Side-chain choices in a minibinder for a peptidylprolyl isomerase

How can a small protein fit a surface that mixes aromatic rings, aliphatic side chains, charged groups and exposed loop backbone? This site on the target, a peptidylprolyl isomerase, poses that problem for a helical minibinder of 93 residues. All structures and outcomes here come from computational prediction, and no binding has been measured.

Target sequence: MGVTKETITPGNGTNYPKPGDTVTMHYTGTLENGKKFDSSRDRNEYFVTKIGVGKVIKGWDEGVPQMSLGERAKLTITPDYGYGAAGVGNGLIPGNATLIFDVELIKIN

Starting binder sequence: ERLKRYSDGEGFENAKRIVERIARLVRKGKIRFKDQSRYIDEIEEYLVSPKTYEKVLDFINEQIENMPKNKYYYLLIHIYAVLLQKYERKYLQ

Structure prediction before any mutation:
Amino acid sequence: MGVTKETITPGNGTNYPKPGDTVTMHYTGTLENGKKFDSSRDRNEYFVTKIGVGKVIKGWDEGVPQMSLGERAKLTITPDYGYGAAGVGNGLIPGNATLIFDVELIKIN
Amino acid sequence: ERLKRYSDGEGFENAKRIVERIARLVRKGKIRFKDQSRYIDEIEEYLVSPKTYEKVLDFINEQIENMPKNKYYYLLIHIYAVLLQKYERKYLQ
């Protein structure tokens, strides 16, 4: 239960984000059926956040610290680590959705 | 102890104003995703009880339902998800 990481492109294998670090990332989020619901790549804008400290969904807070600098990975996130049983936007993100994020860790701090 | 605490109504009204500001910025495309952490901190300051959390979460969800689907509307979705998870950890476990 939670988050599973599958590496697409390896990172440097040595620099991992620590709680409180600022990470710079690209991501594309899809539902299990392949429907894209969000992408920083579509905005042509990196996503920047503190990690490991409750500023993002739990699946990211636990999954992104498993990635090393430069890694691109698929994070598969159970609903309780994502948007929960109720979903968001009255069905925009359905309840009990498994989320799949294609995440690229570009910069740490 | 000497610091004032917000009532549920005061907490909701303050958090609501922040959410309304964020929603306006999203509609205009004048918002940056890197500011998400700051917005969460600002809203969270006013989330004084489970009832205030619930009202604020409902209001954010209402904004999301009525938002044009431009490139920036997912900022509200991210804020909602984080606050929901904090609410659940704090009061429903």

Every mutation is made in the binder. Each variant is built on and compared with the baseline, the best design up to that point.

Is tyrosine 74 to methionine predicted to be harmful or helpful? In helix 4, the tyrosine lies against target Phe37 and Asp38 and hydrogen-bonds to the Phe37 backbone.

Result: Very helpful, apparently, and this variant becomes the baseline. Methionine keeps both packing partners without the hydrogen bond. A flexible side chain may fit here more easily than a rigid ring, although hydrogen bonds also shift at binder Asn61, Glu65 and His78.

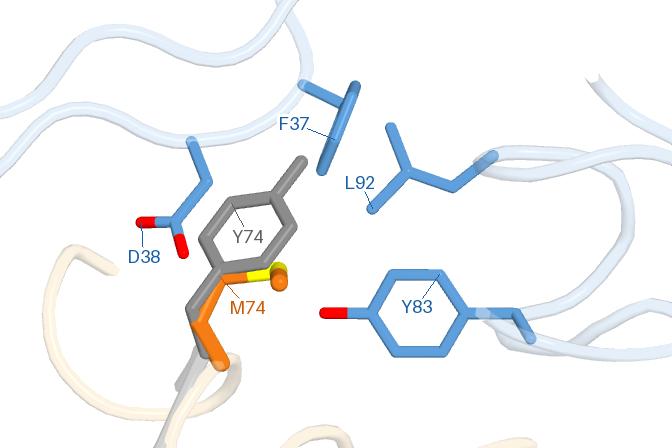
Tyrosine 74 to methionine, with the old side chain gray, the new one orange, and target Phe37, Asp38, Tyr83 and Leu92 blue. The close-ups each come from a single predicted structure, whose polar contacts are dashed; the description keeps to bonds found in a majority of the models.

With phenylalanine 33 to tryptophan, which word fits the predicted binding: stronger or weaker? This helix 2 phenylalanine rests against target Arg43 and Phe47.

Result: Much weaker. Tryptophan touches the same residues, but binder Gln36, Ser37 and Ile40 lose contacts with target Lys55. The larger ring probably nudges helix 2 out of position.

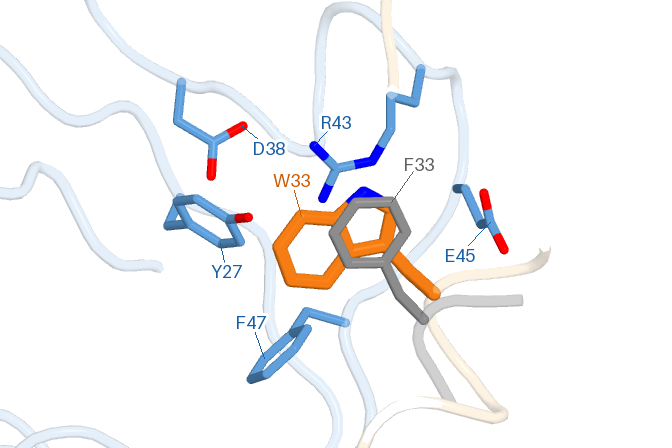
Phenylalanine 33 to tryptophan, near target Arg43, Glu45 and Phe47.

Could glutamine 85 to phenylalanine give the binder a tighter predicted hold? From helix 4, the glutamine touches target Ile57 and hydrogen-bonds to the backbone of target Lys58, Asp80, Tyr81 and Gly82.

Result: No, a far looser hold. Phenylalanine merely leans on target Lys58. Its ring cannot replace the amide's hydrogen bonds, which likely explains the loss.

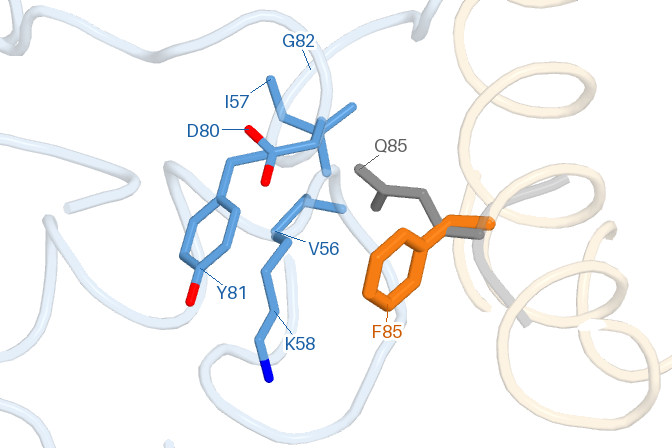
Glutamine 85 to phenylalanine, with target Ile57, Lys58, Asp80, Tyr81 and Gly82.

Is methionine 74 to arginine, together with glutamine 85 to histidine, predicted to harm or help? The methionine contacts target Phe37 and Asp38, while the glutamine bonds to the target backbone around Lys58 and Tyr81.

Result: Very harmful, apparently. The binder cannot be placed reliably on the target, so its new contacts are unknown. Burying a charge and disturbing the amide's bonds are both plausible causes, and this variant cannot separate them.

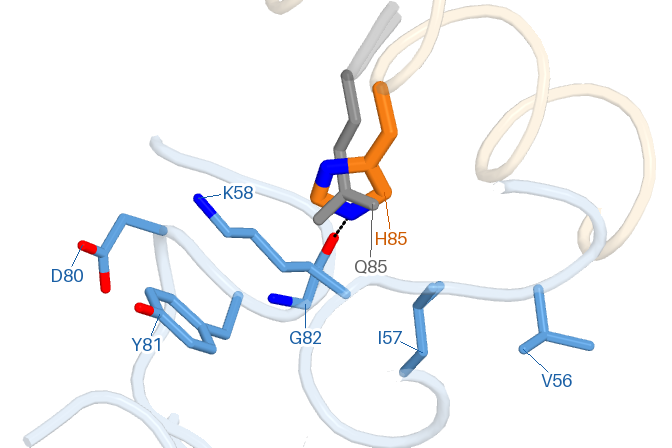
Glutamine 85 to histidine, with target Ile57, Lys58, Tyr81 and Gly82.

Is modelled binding stronger or weaker with arginine 89 to glutamate? The helix 4 arginine sits close to another positive charge, target Lys58.

Result: Neither; it is about equal, and the baseline keeps arginine. Glutamate forms a salt bridge with that lysine, but water may screen the charges enough that the pairing matters little.

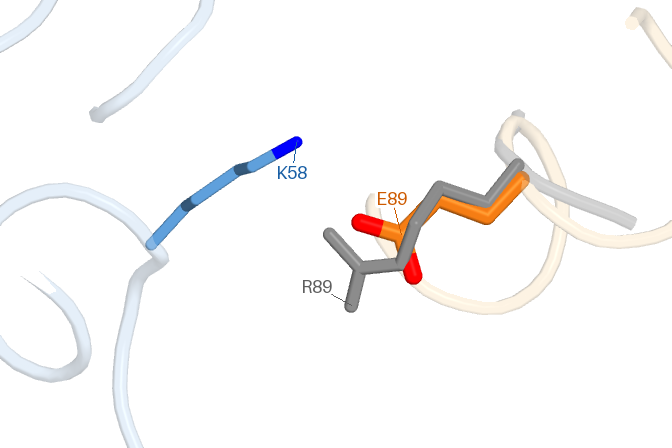
Arginine 89 to glutamate, beside target Lys58.

Could histidine 78 to phenylalanine tighten the computed hold on the target? This helix 4 histidine hydrogen-bonds to target Asp38.

Result: No, the hold is much looser. Phenylalanine meets target Tyr27 and Tyr83 but gives up the bond to Asp38. Aromatic packing seems poor compensation for depriving a carboxylate of its polar partner.

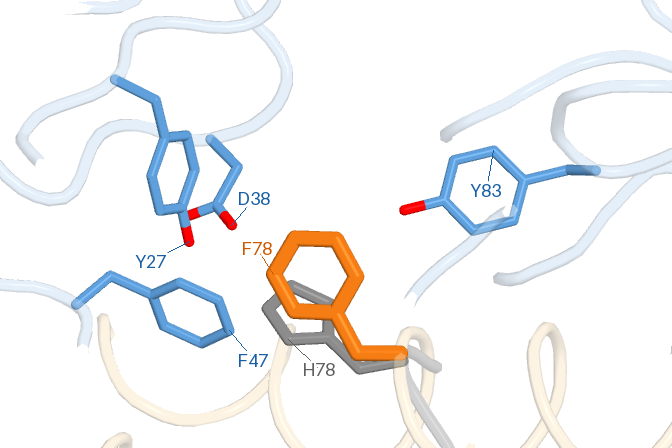
Histidine 78 to phenylalanine, among target Tyr27, Asp38, Phe47 and Tyr83.

Is isoleucine 64 to histidine, paired with glutamine 85 to serine, harmful or helpful in the prediction? The isoleucine, in helix 3, touches target Val88, and the glutamine reaches target Ile57 and the nearby backbone.

Result: Very harmful, apparently. Histidine contacts target Gly89 instead, and serine makes no lasting contact with the target. Serine is probably too short to reach the backbone, though either mutation could contribute to the loss.

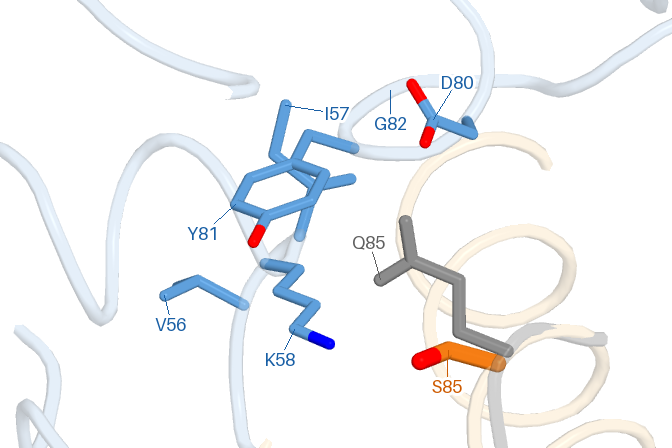
Glutamine 85 to serine, with target Ile57, Lys58, Tyr81 and Gly82.

Which describes predicted binding after lysine 69 to arginine: stronger or weaker? The lysine, in a binder loop, only grazes target Leu92.

Result: Neither; it is about equal, so lysine stays. Arginine lies against that leucine and hydrogen-bonds to the backbone of target Gly89 and Asn90. The cost of immobilizing a long side chain may cancel the added contacts.

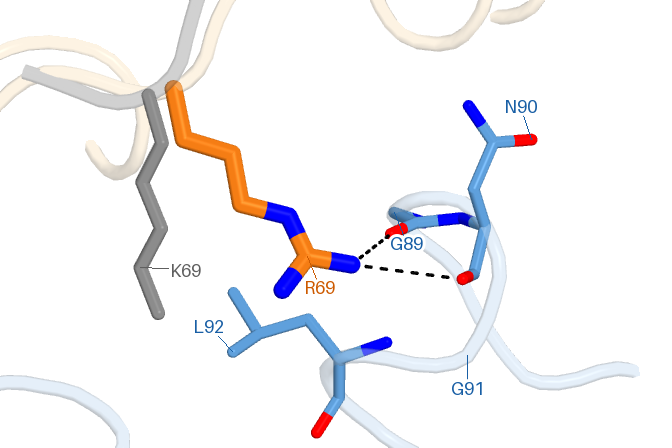
Lysine 69 to arginine, near target Gly89, Asn90 and Leu92.

Could isoleucine 77 to valine give a tighter modelled hold? The isoleucine sits in helix 4 against target Tyr83 and Val88.

Result: Yes, a tighter hold, and Val77 joins Met74 in the baseline. Valine keeps both partners. Binder Asn61 regains a hydrogen bond to the backbone of target Gly89, and binder Glu65 now touches that glycine while losing a backbone bond to target Asn90. Removing a little bulk may let this target loop settle more comfortably.

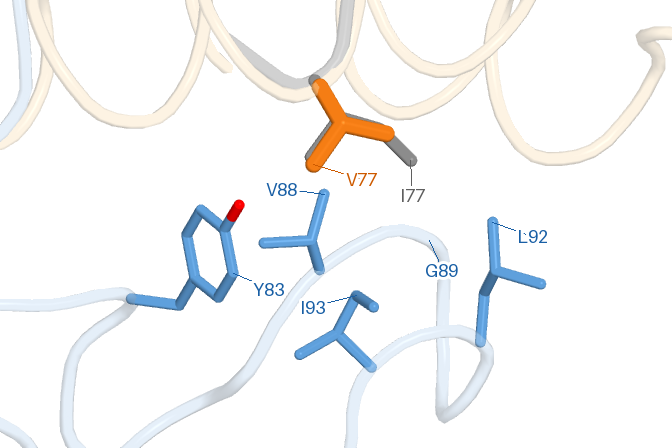
Isoleucine 77 to valine, with target Tyr83, Val88 and Gly89.

Is arginine 32 to lysine expected to be harmful or helpful? This loop arginine makes only glancing contact with target Glu45.

Result: Neither, apparently, and the baseline is unchanged. Lysine brushes the same glutamate just as lightly, as might be expected when the charge is conserved at the edge of an interface.

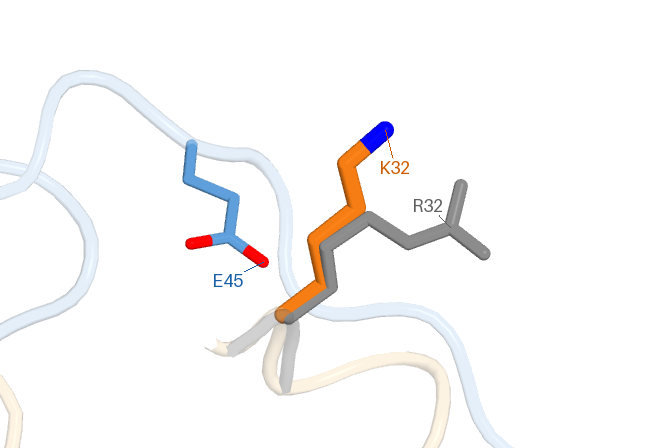
Arginine 32 to lysine, beside target Glu45.

Does lysine 71 to proline make computed binding stronger or weaker? The lysine lies in a binder loop against target Arg43.

Result: Weaker. Proline still touches that arginine, but binder Lys69 loses contact with target Leu92. Proline's restricted backbone may alter the shape of the loop.

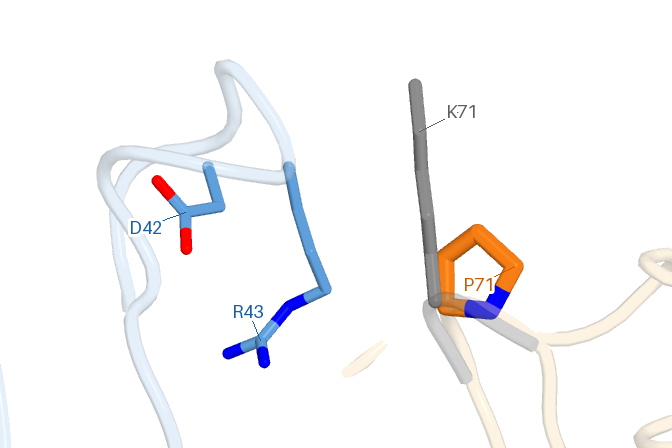
Lysine 71 to proline, near target Asp42 and Arg43.

Could tyrosine 80 to isoleucine tighten the predicted hold? This helix 4 tyrosine rests on target Val88.

Result: No, the hold is looser. Isoleucine still meets that valine, but binder Ser37 loses its hydrogen bond to target Thr49, and binder Ile40 loses contact with target Lys55. The broad ring may seat the binder better, though the local contacts do not explain these changes in helix 2.

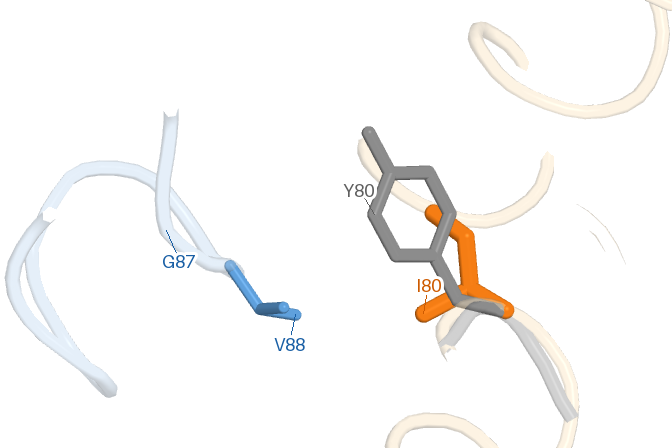
Tyrosine 80 to isoleucine, beside target Gly87 and Val88.

Is serine 37 to aspartate, combined with glutamate 65 to glutamine, predicted to be harmful or helpful? The helix 2 serine hydrogen-bonds to target Thr49 and touches target Lys55, while the helix 3 glutamate lies along target Gly89 and Asn90.

Result: Very harmful, apparently. Both new residues keep the packing partners, but the Thr49 bond disappears. Binder Gln36 and Ile40 also lose packing, and binder Gln85 trades a backbone bond from target Tyr81 to Val56. Aspartate may unsettle helix 2, but neither mutation is tested alone.

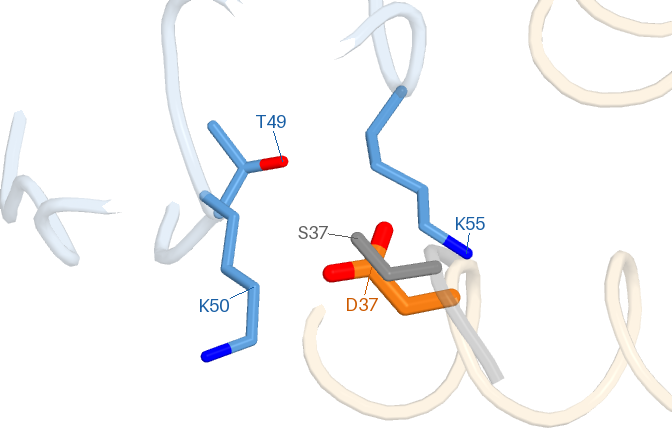
Serine 37 to aspartate, with target Thr49, Lys50 and Lys55.

For lysine 34 to serine, is the modelled binding stronger or weaker? The lysine, in helix 2, leans against target Val48.

Result: Stronger, and Ser34 enters the baseline. Serine keeps that contact and adds hydrogen bonds to the backbone of target Tyr46 and Val48. Elsewhere, binder Met74 gains contact with target Tyr83, and binder Val82 with target Ile57. A short hydroxyl side chain seems well placed to pair with this stretch of backbone.

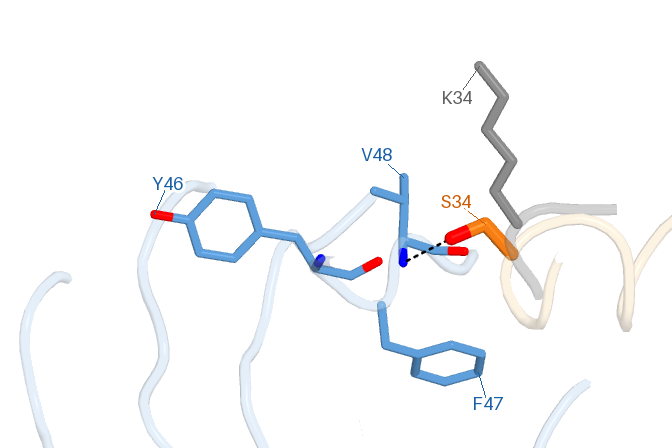
Lysine 34 to serine, alongside target Tyr46, Phe47 and Val48.

Could asparagine 61 to leucine give a tighter computed hold? The helix 3 asparagine hydrogen-bonds to the backbone of target Gly89.

Result: No, a looser one. Leucine only skims target Val88, and binder Ile64 loses contact with target Gly89. The missing hydrogen bond probably helps keep helix 3 beside this loop.

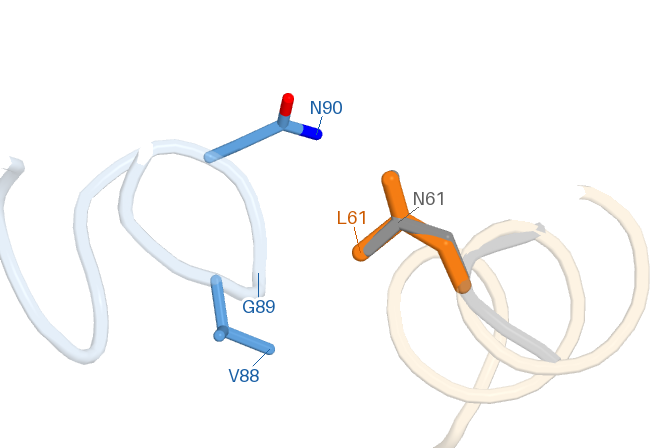
Asparagine 61 to leucine, near target Val88, Gly89 and Asn90.

Is serine 37 to alanine, together with lysine 86 to histidine, expected to harm or help? The serine bonds to target Thr49 and touches target Lys55. The helix 4 lysine rests on target Gly54 and hydrogen-bonds to its backbone.

Result: Helpful, apparently, and both mutations pass into the baseline. Alanine keeps the Lys55 contact without the Thr49 bond, while histidine keeps the Gly54 bond without the packing. The contacts do not explain the gain. Alanine's preference for helices might contribute, but the credit belongs to the pair.

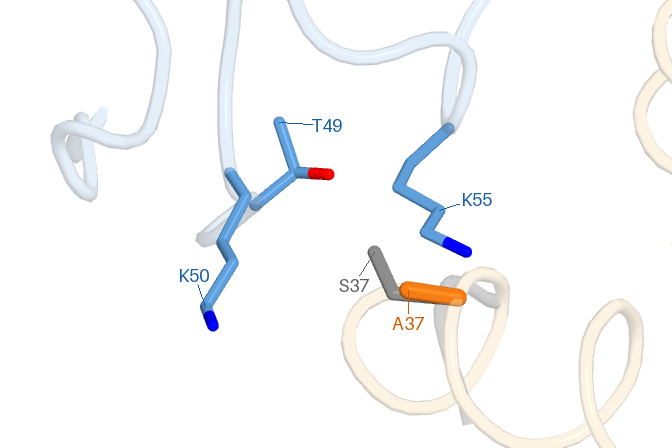
Serine 37 to alanine, with target Thr49, Lys50 and Lys55.

With glutamine 36 to tryptophan plus glutamine 85 to phenylalanine, is predicted binding stronger or weaker? Binder Gln36, in helix 2, bonds to the backbone of target Lys55, and binder Gln85 to that of target Lys58, Tyr81 and Gly82.

Result: Much weaker. Tryptophan keeps the Lys55 bond and adds packing against target Phe47 and Val56, but phenylalanine again only touches target Lys58. Its earlier showing alone makes phenylalanine the likely cause, leaving tryptophan's own effect unknown.

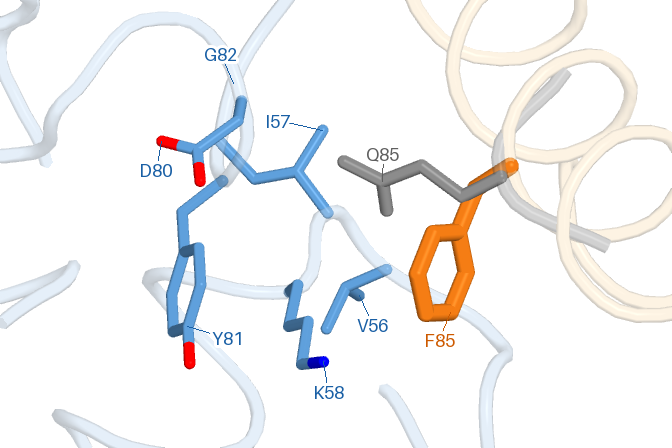
Glutamine 85 to phenylalanine, near target Val56, Ile57, Lys58, Tyr81 and Gly82.

Could valine 82 to histidine tighten the modelled hold? This helix 4 valine nestles against target Lys55, Val56 and Ile57.

Result: No, the hold is far looser. Histidine retains only the Val56 contact, and binder Ser34, Asn61 and Ile64 lose interactions too. A larger, more polar ring probably fits this patch poorly and displaces the binder.

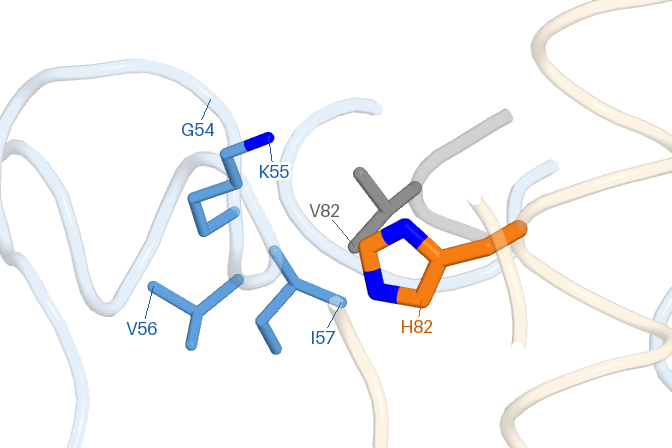
Valine 82 to histidine, with target Gly54, Lys55, Val56 and Ile57.

The best design overall carries tyrosine 74 to methionine, isoleucine 77 to valine, lysine 34 to serine, serine 37 to alanine and lysine 86 to histidine. It is predicted to bind far better than the starting design, and its interface is modelled with confidence.

Final binder sequence: ERLKRYSDGEGFENAKRIVERIARLVRKGKIRFSDQARYIDEIEEYLVSPKTYEKVLDFINEQIENMPKNKYYMLLVHIYAVLLQHYERKYLQ

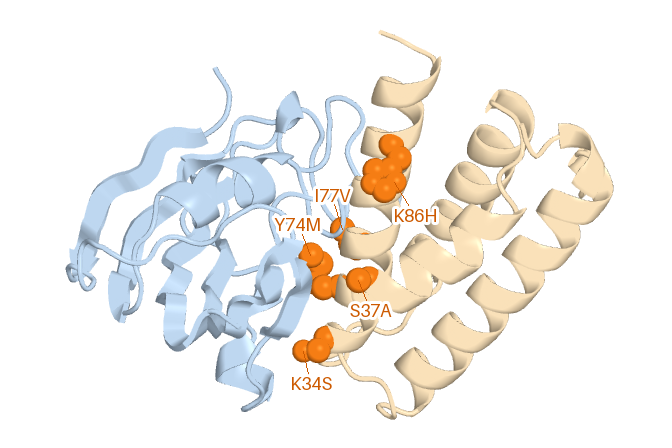
The whole final complex, with the target pale blue, the binder pale orange and side chains that differ from the start as orange spheres.

The predictions favor an interface centered on binder helix 4, with polar side chains where the target offers hydrogen bonds. Gln85 pairs with the backbone of target Lys58, Tyr81 and Gly82, and every variant replacing it fares far worse. Binder His78 partners target Asp38. From the other helices, binder Ser34 bonds to the backbone of target Tyr46 and Val48, and binder Asn61 to that of target Gly89.

At the binder's packing positions, the predictions favor a close match in size and shape: flexible methionine at 74, compact valines at 77 and 82, phenylalanine at 33 and tyrosine at 80. Ala37 and His86 are favored as a pair, while the swaps tried at 32, 69 and 89 make little difference, even when they add hydrogen bonds or a salt bridge.

The predictions argue against extra bulk at binder positions 33 and 82, proline at 71, and nonpolar replacements at 61, 78 and 85.